A binder for this site has to suit two kinds of chemistry: a patch of acidic loop and strand residues with basic side chains nearby, and a helical region rich in aromatic rings. The target is a polymerase nucleotidyl transferase domain-containing protein from Bacillota, and the binder is a 93-residue minibinder.

Target sequence: MCDKTQLDIILRQISDYSKELFGDKFKNIILYGSCARGDYDEESDIDIMIMVDMPKDELYKYRKFITDFCADLDLENNVFLSPKLQSLPFFNEWKNTLPFYQNVIKDGVLYA

Starting binder: MRNFKQLTIYIDKNGDLDYIILKMENVPPHKIQLADDELLKKAKKELEEKGEVLVQINIYDDGEEDVDIDGDKETYLKHQDKILEIQEEVKNQ

Here is the predicted structure of the unmutated complex.
């Protein structure tokens, strides 16, 4: 299980890496799911949305960089990160339509 | 590790809907997005131009979900009630 301090350090590391990878197109990280609601246990995934100002069809080539980085953090911190690369234009277009995005807006905790 | 059902729904320009369900077991969380990318059947640009939609929904055993959509938004909106109905049926299996 990840305490608040460890989570903050992990999210900062992901934010720094995302800024390195995407530059000014990286916008923020949103914590969602059980961790954001506070109803998690030691086996719960840490669901994070990495918001990038790029078209959705340009993000797929960056997914391996993100998943490899998060896998290293999983091993170093004994956590279960579940990263999602999210196109900001796509999110804004669909945020009033998809129940999944409505839940992220309702429950999500913005980081960096 | 996550266990989930991956529901993939395809809707053509005439509104004809087809779907498949894959049962996924013991998948590391950080690899789940790679599996979603491998399930794309058509290029995103072709789907939108043809008025077609591909919807991919991961329905996790712990009650969480993840959704990805490619294609025409108006076609999705026309069939959203049916898509949500199928998702609920699969969730209760």
């Amino acid at each position: 299980m990840c305490d608040k301090t460890q989570l903050d350090i992990i999210l900062r590391q992901i934010s720094d890496y995302s800024k390195e990878l995407f530059g000014d197109k990286f916008k923020n990280i949103i914590l969602y799911g059980s961790c954001a609601r506070g109803d998690y246990d030691e086996e719960s995934d840490i669901d994070i949305m990495i918001m990038v100002d790029m078209p959705k069809d340009e993000l797929y080539k960056y997914r391996k960089f993100i998943t490899d980085f998060c896998a290293d953090l999983d091993l170093e911190n004994n956590v279960f990160l579940s990263p999602k690369l999210q196109s900001l234009p796509f999110f804004n277009e669909w945020k009033n339509t998809l129940p999944f995005y409505q839940n992220v807006i309702k429950d999500g905790v913005l980081y960096a | 590790m996550r266990n989930f059902k991956q529901l993939t729904i395809y809707i053509d320009k005439n509104g004809d809907l087809d779907y498949i369900i894959l049962k996924m077991e013991n998948v590391p969380p950080h690899k789940i997005q790679l599996a979603d990318d491998e399930l794309l059947k058509k290029a995103k640009k072709e789907l939108e131009e043809k008025g077609e939609v591909l919807v991919q929904i991961n329905i996790y055993d712990d009650g969480e979900e993840d959704v990805d959509i490619d294609g025409d938004k108006e076609t999705y909106l026309k069939h959203q009630d049916k898509i949500l109905e199928i998702q609920e049926e699969v969730k209760n299996q």

All structures and binding outcomes here are computational estimates, and none has been measured. Each design adds mutations to the working design, the best binder so far, and is compared with it. Mutations are discarded unless noted.

## Design 1

M1→F/R2→E is predicted to diminish binding sharply. Binder M1 only grazes target F80, whereas R2 forms salt bridges with target D45 and D47. The mutant has no reliable pose. Repulsion between glutamate and those aspartates is a plausible cause, although the mutations are not tested separately.

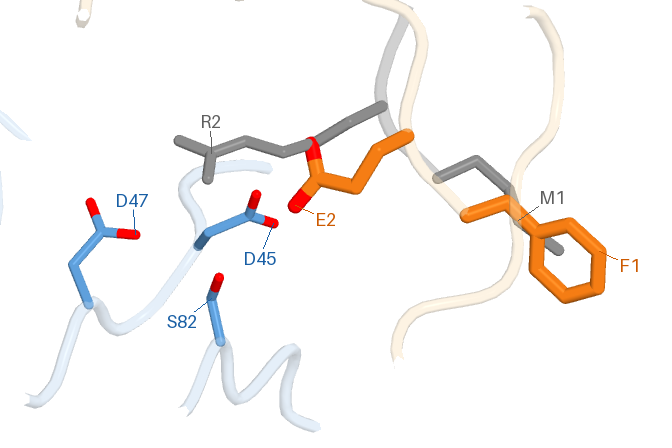
M1→F/R2→E overlaid on the earlier pose near target D45, D47 and S82, with old side chains gray, new ones orange and target residues blue. Here and below, any dashes link polar atoms that lie close in one sampled model; the text goes by what most predictions agree on, which may be fewer bonds.

## Design 2

E52→A is inferior by the score. Neither side chain at this strand position keeps steady contact with the target, so the contacts leave the loss unexplained.

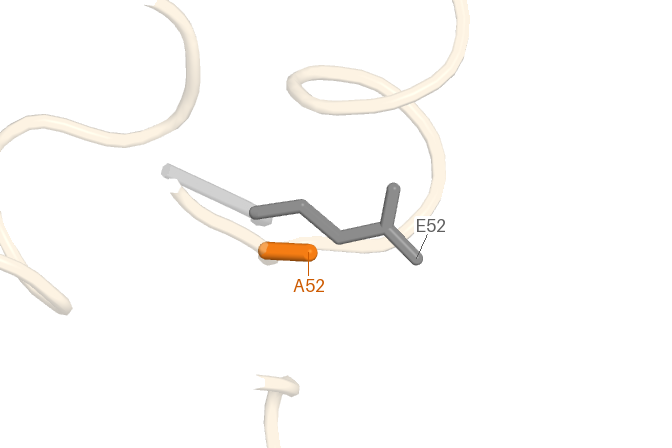
E52→A, with no target residue close enough to draw.

## Design 3

With V67→L/K73→I, computed binding goes down steeply. Binder V67, in strand 4, rests on target F100. K73, in helix 2, lies against target E93 and W94 and hydrogen-bonds to the E93 backbone. Isoleucine cannot make that bond, and leucine may fit poorly, but no dependable pose emerges to tell these explanations apart.

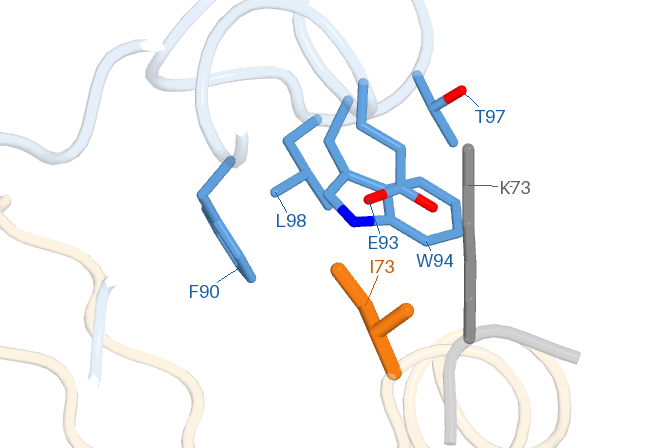
K73→I near target F90, E93, W94, T97 and L98.

## Design 4

K73→Y/Y76→L is predicted to be damaging. Binder Y73 still meets target W94 but trades the E93 backbone bond for one to target T97. Binder Y76 covers target W94, T97 and L98, while leucine reaches only W94. Either the thinner packing or the missing lysine could account for the loss.

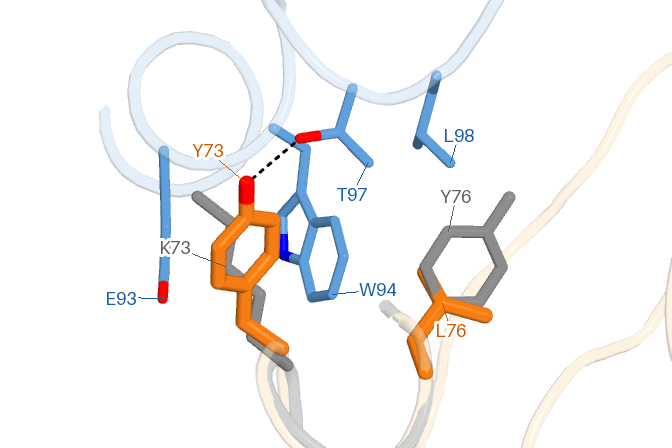
K73→Y/Y76→L beside target E93, W94, T97 and L98.

## Design 5

Computed binding goes down with E65→Q. The glutamate, in binder strand 4, packs against target F100, which glutamine merely brushes. Binder P29 and H30 also lose packing, so removing the charge may shift the wider fit.

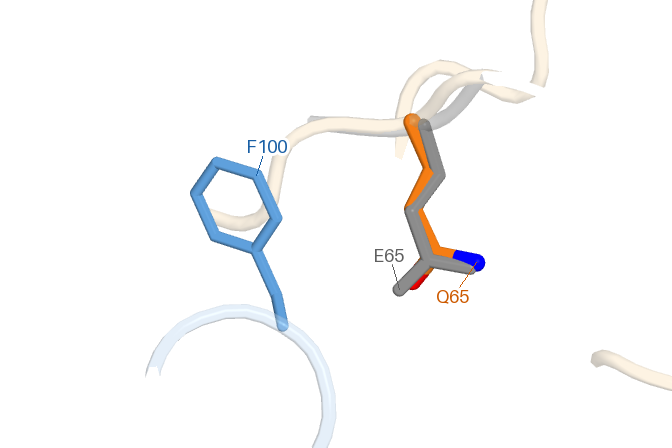
E65→Q beside target F100.

## Design 6

I69→Y is predicted to be tolerated, with no net gain. In strand 4, the isoleucine contacts target W94 and L98. Tyrosine keeps W94, exchanges L98 for target F90 and gains a backbone hydrogen bond to target K56. This hydrophobic patch apparently has room for a ring.

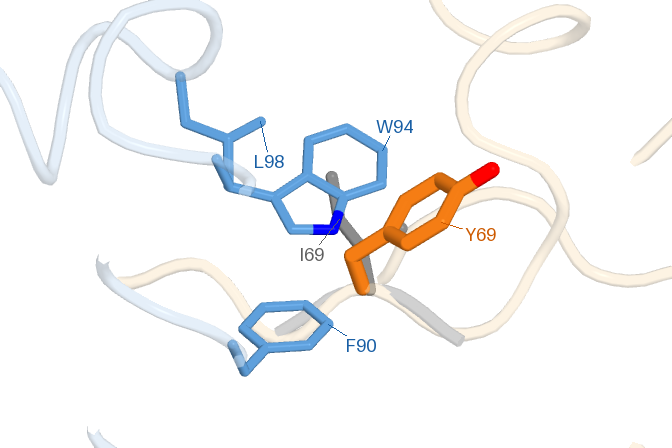
I69→Y among target F90, W94 and L98.

## Design 7

P28→L is predicted to boost binding and enters the working design. Neither residue steadily touches the target from this loop, just before binder helix 1. Replacing proline could relax the backbone, but the contacts offer no explanation.

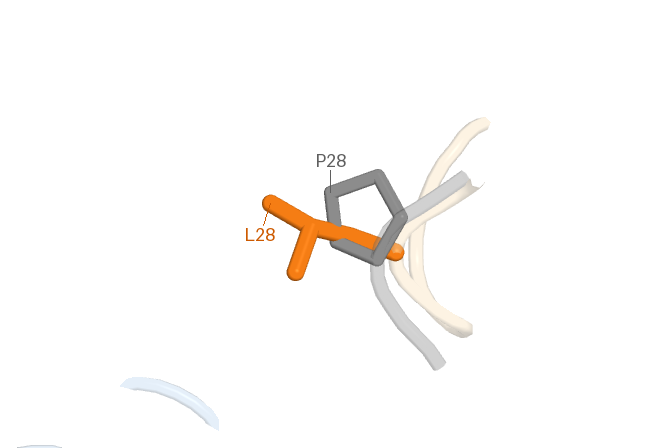
P28→L, with no target residue within drawing range.

## Design 8

P29→E leaves computed binding about level. The proline in binder helix 1 now sits against target L81 and S82, and glutamate makes no lasting contact. That packing appears dispensable.

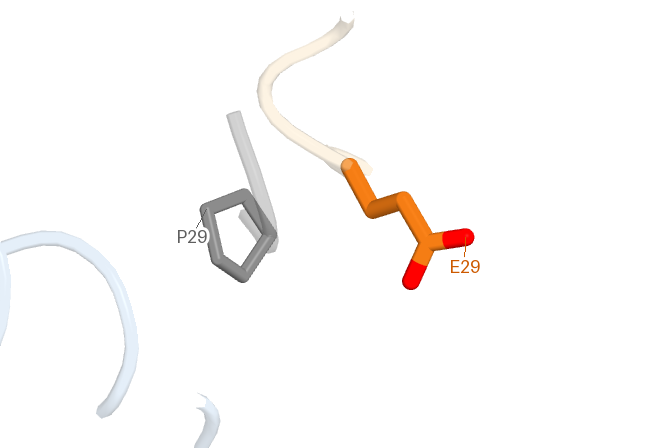
P29→E, with the old binder overlaid on the new pose and no target residue close enough to draw.

## Design 9

E64→R is far inferior by the score. Binder E64, in strand 4, packs on target G33, hydrogen-bonds to the target S34 backbone and pairs with target R37, despite lying near acidic D47. Arginine instead pairs with target D45 and D47, while binder R2 loses its D47 bridge. The new salt bridges seem to compete with an existing one while sacrificing the glutamate's contacts.

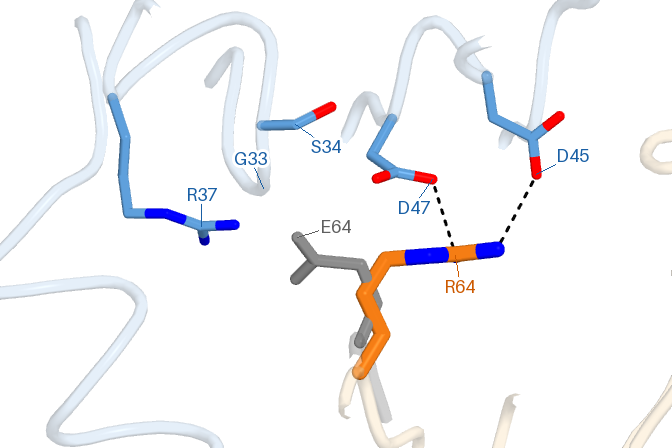
E64→R among target G33, S34, R37, D45 and D47.

## Design 10

M1→L is predicted to diminish binding. Both side chains only skim target D45 and F80 from the binder's N-terminus, so the contacts do not reveal why methionine is favored.

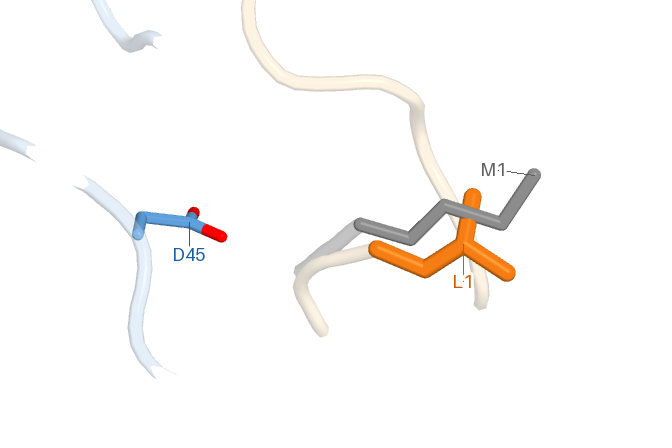
M1→L near target D45.

## Design 11

I32→T/I69→L is about even by the score. In binder helix 1, threonine gives up the isoleucine's packing on target R63. Binder L69 retains target W94 and L98, adding F90 and a backbone hydrogen bond to target K56. Elsewhere, binder E64 loses its hold on target G33 and S34, so gains and losses may cancel.

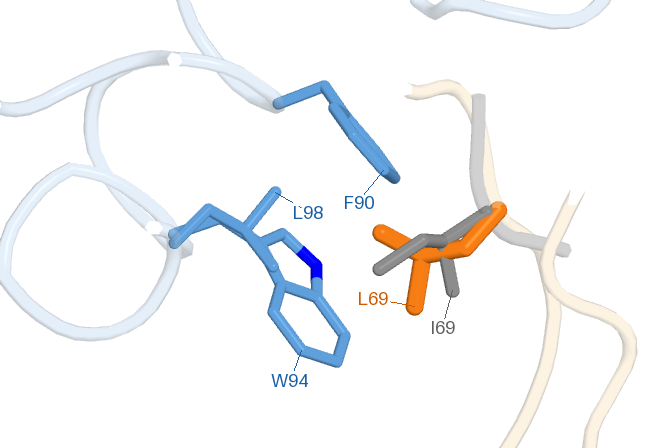
I69→L against target F90, W94 and L98.

## Design 12

P29→I/L77→V is predicted to be tolerated. Binder I29 keeps target S82 but loses L81. In helix 2, the shorter valine scarcely reaches target T97, on which leucine packs. Neither lost contact seems essential.

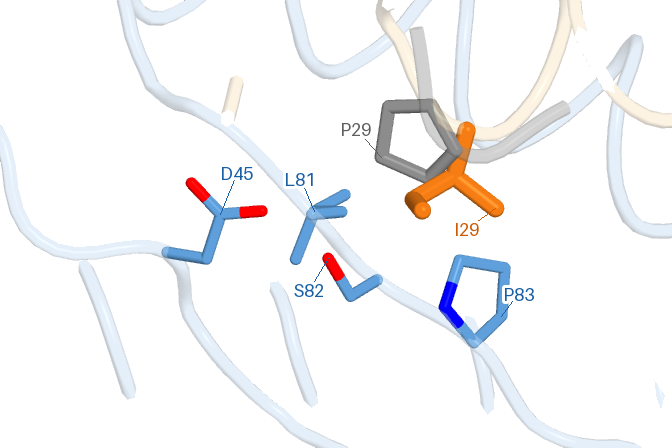
P29→I near target D45, L81, S82 and P83.

## Design 13

E64→N/D70→T lowers computed binding. Binder N64 hydrogen-bonds to target D47 in place of the contacts with G33, S34 and R37. Further along strand 4, threonine loses the aspartate's salt bridge to target K56. Both mutations remove an acid from a basic partner, and either could be responsible.

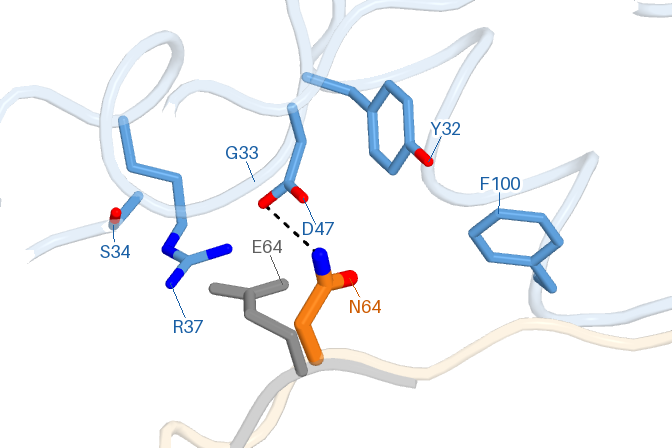
E64→N among target Y32, G33, S34, R37, D47 and F100.

## Design 14

I32→T/D66→Y is superior by the score, and both mutations join the working design. Binder T32 leaves target R63 and only grazes target S82 and K84. In strand 4, Y66 gives up the salt bridge to target K84 but packs against both that lysine and target F100. Binder H30 also gains hydrogen bonds to target T67 and L81. The ring is an appealing explanation, since I32→T brings no gain in design 11, but this pair does not isolate it.

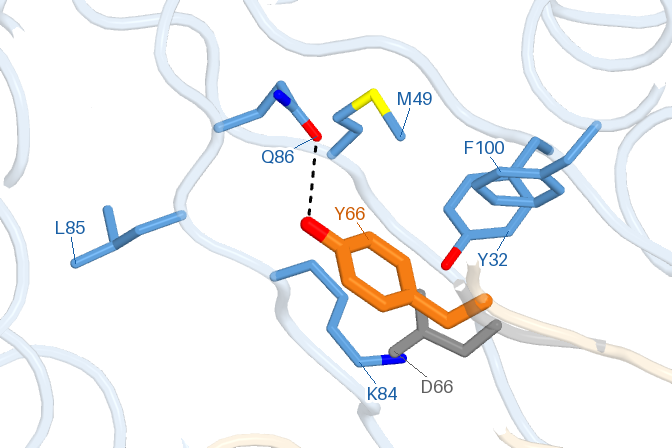
D66→Y among target Y32, M49, K84, L85, Q86 and F100.

## Design 15

E65→R/L84→V is inferior by the score. Like glutamine earlier, binder R65 hardly reaches target F100. In binder helix 2, shortening L84 to valine removes its packing on target P99. Either loss could loosen the fit against these adjacent target residues.

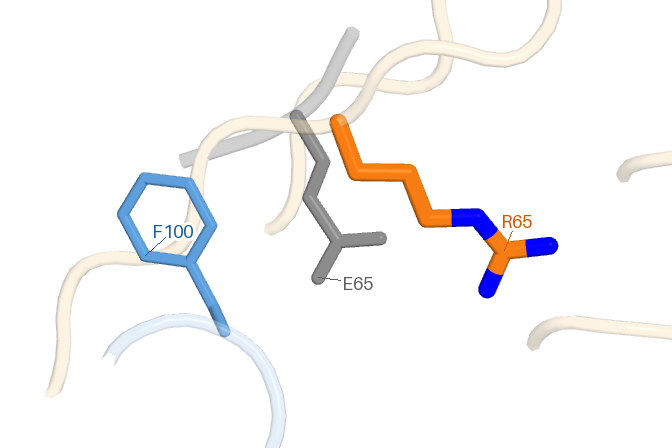
E65→R beside target F100.

## Design 16

Y66→Q is predicted to be severely damaging. Glutamine still touches target F100 and hydrogen-bonds to target Y32, but no longer packs on target K84. Binder H30 also loses its bond to target T67. This single mutation suggests that a broad ring spanning K84 and F100 is worth more than the new polar contact.

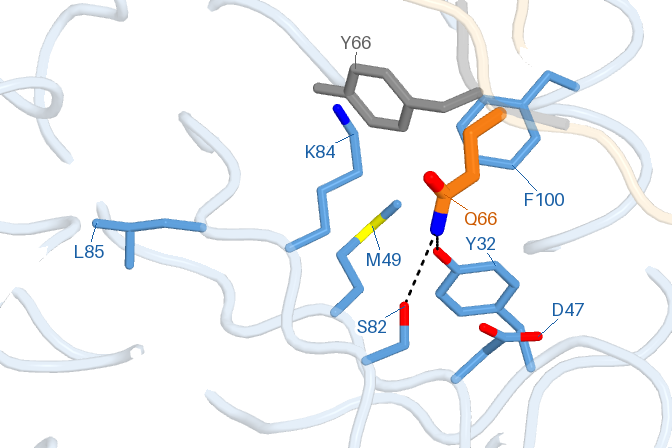
Y66→Q among target Y32, D47, M49, S82, K84, L85 and F100.

## Design 17

Computed binding holds steady with D72→N. Both residues make only glancing contact with target W94 from a binder loop, so the charge here seems unimportant.

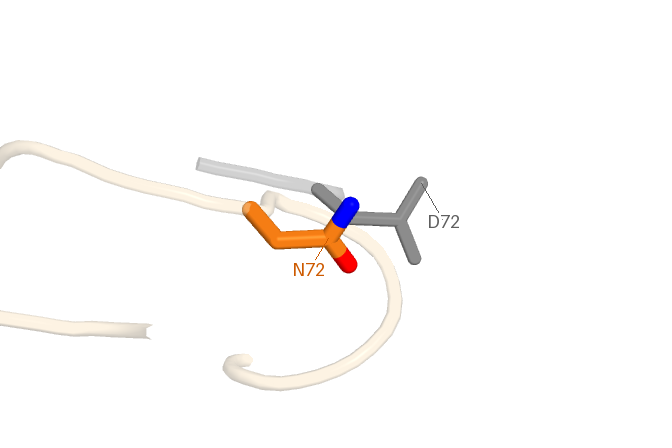
D72→N, with no target residue near enough to show.

## Design 18

D18→W/I69→L is predicted to be advantageous, and both mutations are kept. Position 18, in binder strand 2, has no steady target contact before or after. L69 makes the contacts that isoleucine now makes, packing on target F90, W94 and L98 with a backbone bond to target K56. Binder M1 gains packing on target F80 and backbone bonds to target E43 and D45. A subtle repositioning is possible, but neither mutation can be credited alone.

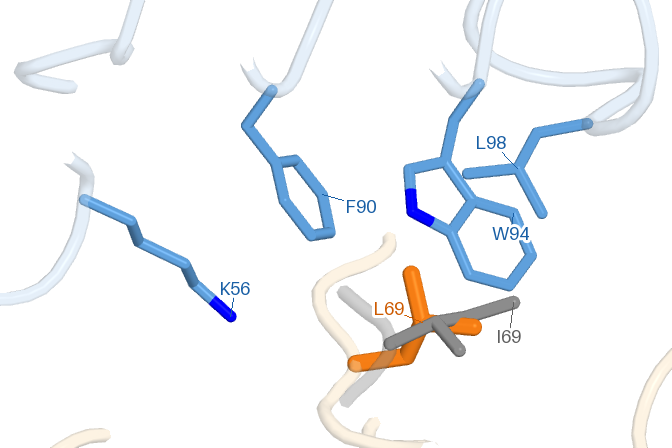
I69→L beside target K56, F90, W94 and L98.

## What the target favors

The best binder overall is design 18, which carries D18→W/P28→L/I32→T/D66→Y/I69→L. It is far superior to the start by the score, and its interface is modelled with confidence.

Final binder: MRNFKQLTIYIDKNGDLWYIILKMENVLPHKTQLADDELLKKAKKELEEKGEVLVQINIYDDGEEYVDLDGDKETYLKHQDKILEIQEEVKNQ

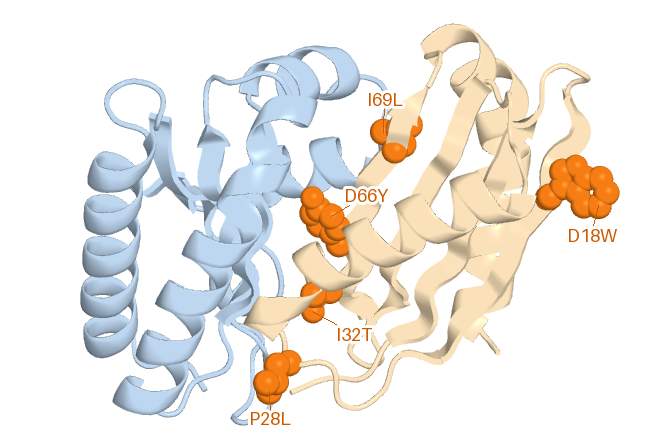
The final complex, with the target pale blue, the binder pale orange and side chains that differ from the start as orange spheres.

The predictions favor matched charges around the target's acidic patch: binder R2 facing target D45 and D47, and binder E64 facing target R37 and the S34 backbone. Binder D68 and D70 pair with target K56, though neither is tested alone.

Strand 4 also supplies key packing. Tyrosine is favored at binder 66, across target K84 and F100, with glutamate at 65. Position 69 accepts isoleucine, leucine or tyrosine against target W94 and its neighbors. In helix 2, the results support keeping binder K73, Y76 and L84 along the target stretch from E93 to P99, on evidence from paired mutations. Binder H30, Q33, L34 and D37 form a further, untested contact face in helix 1.

Binder positions 29, 72 and 77 tolerate the changes tried, while M1, L28 and E52 are preferred for reasons the contacts do not show. The predictions argue against reversing the charges at binder 2 and 64, replacing the ring at 66 with glutamine, or shortening the side chains that cover target L98 and P99.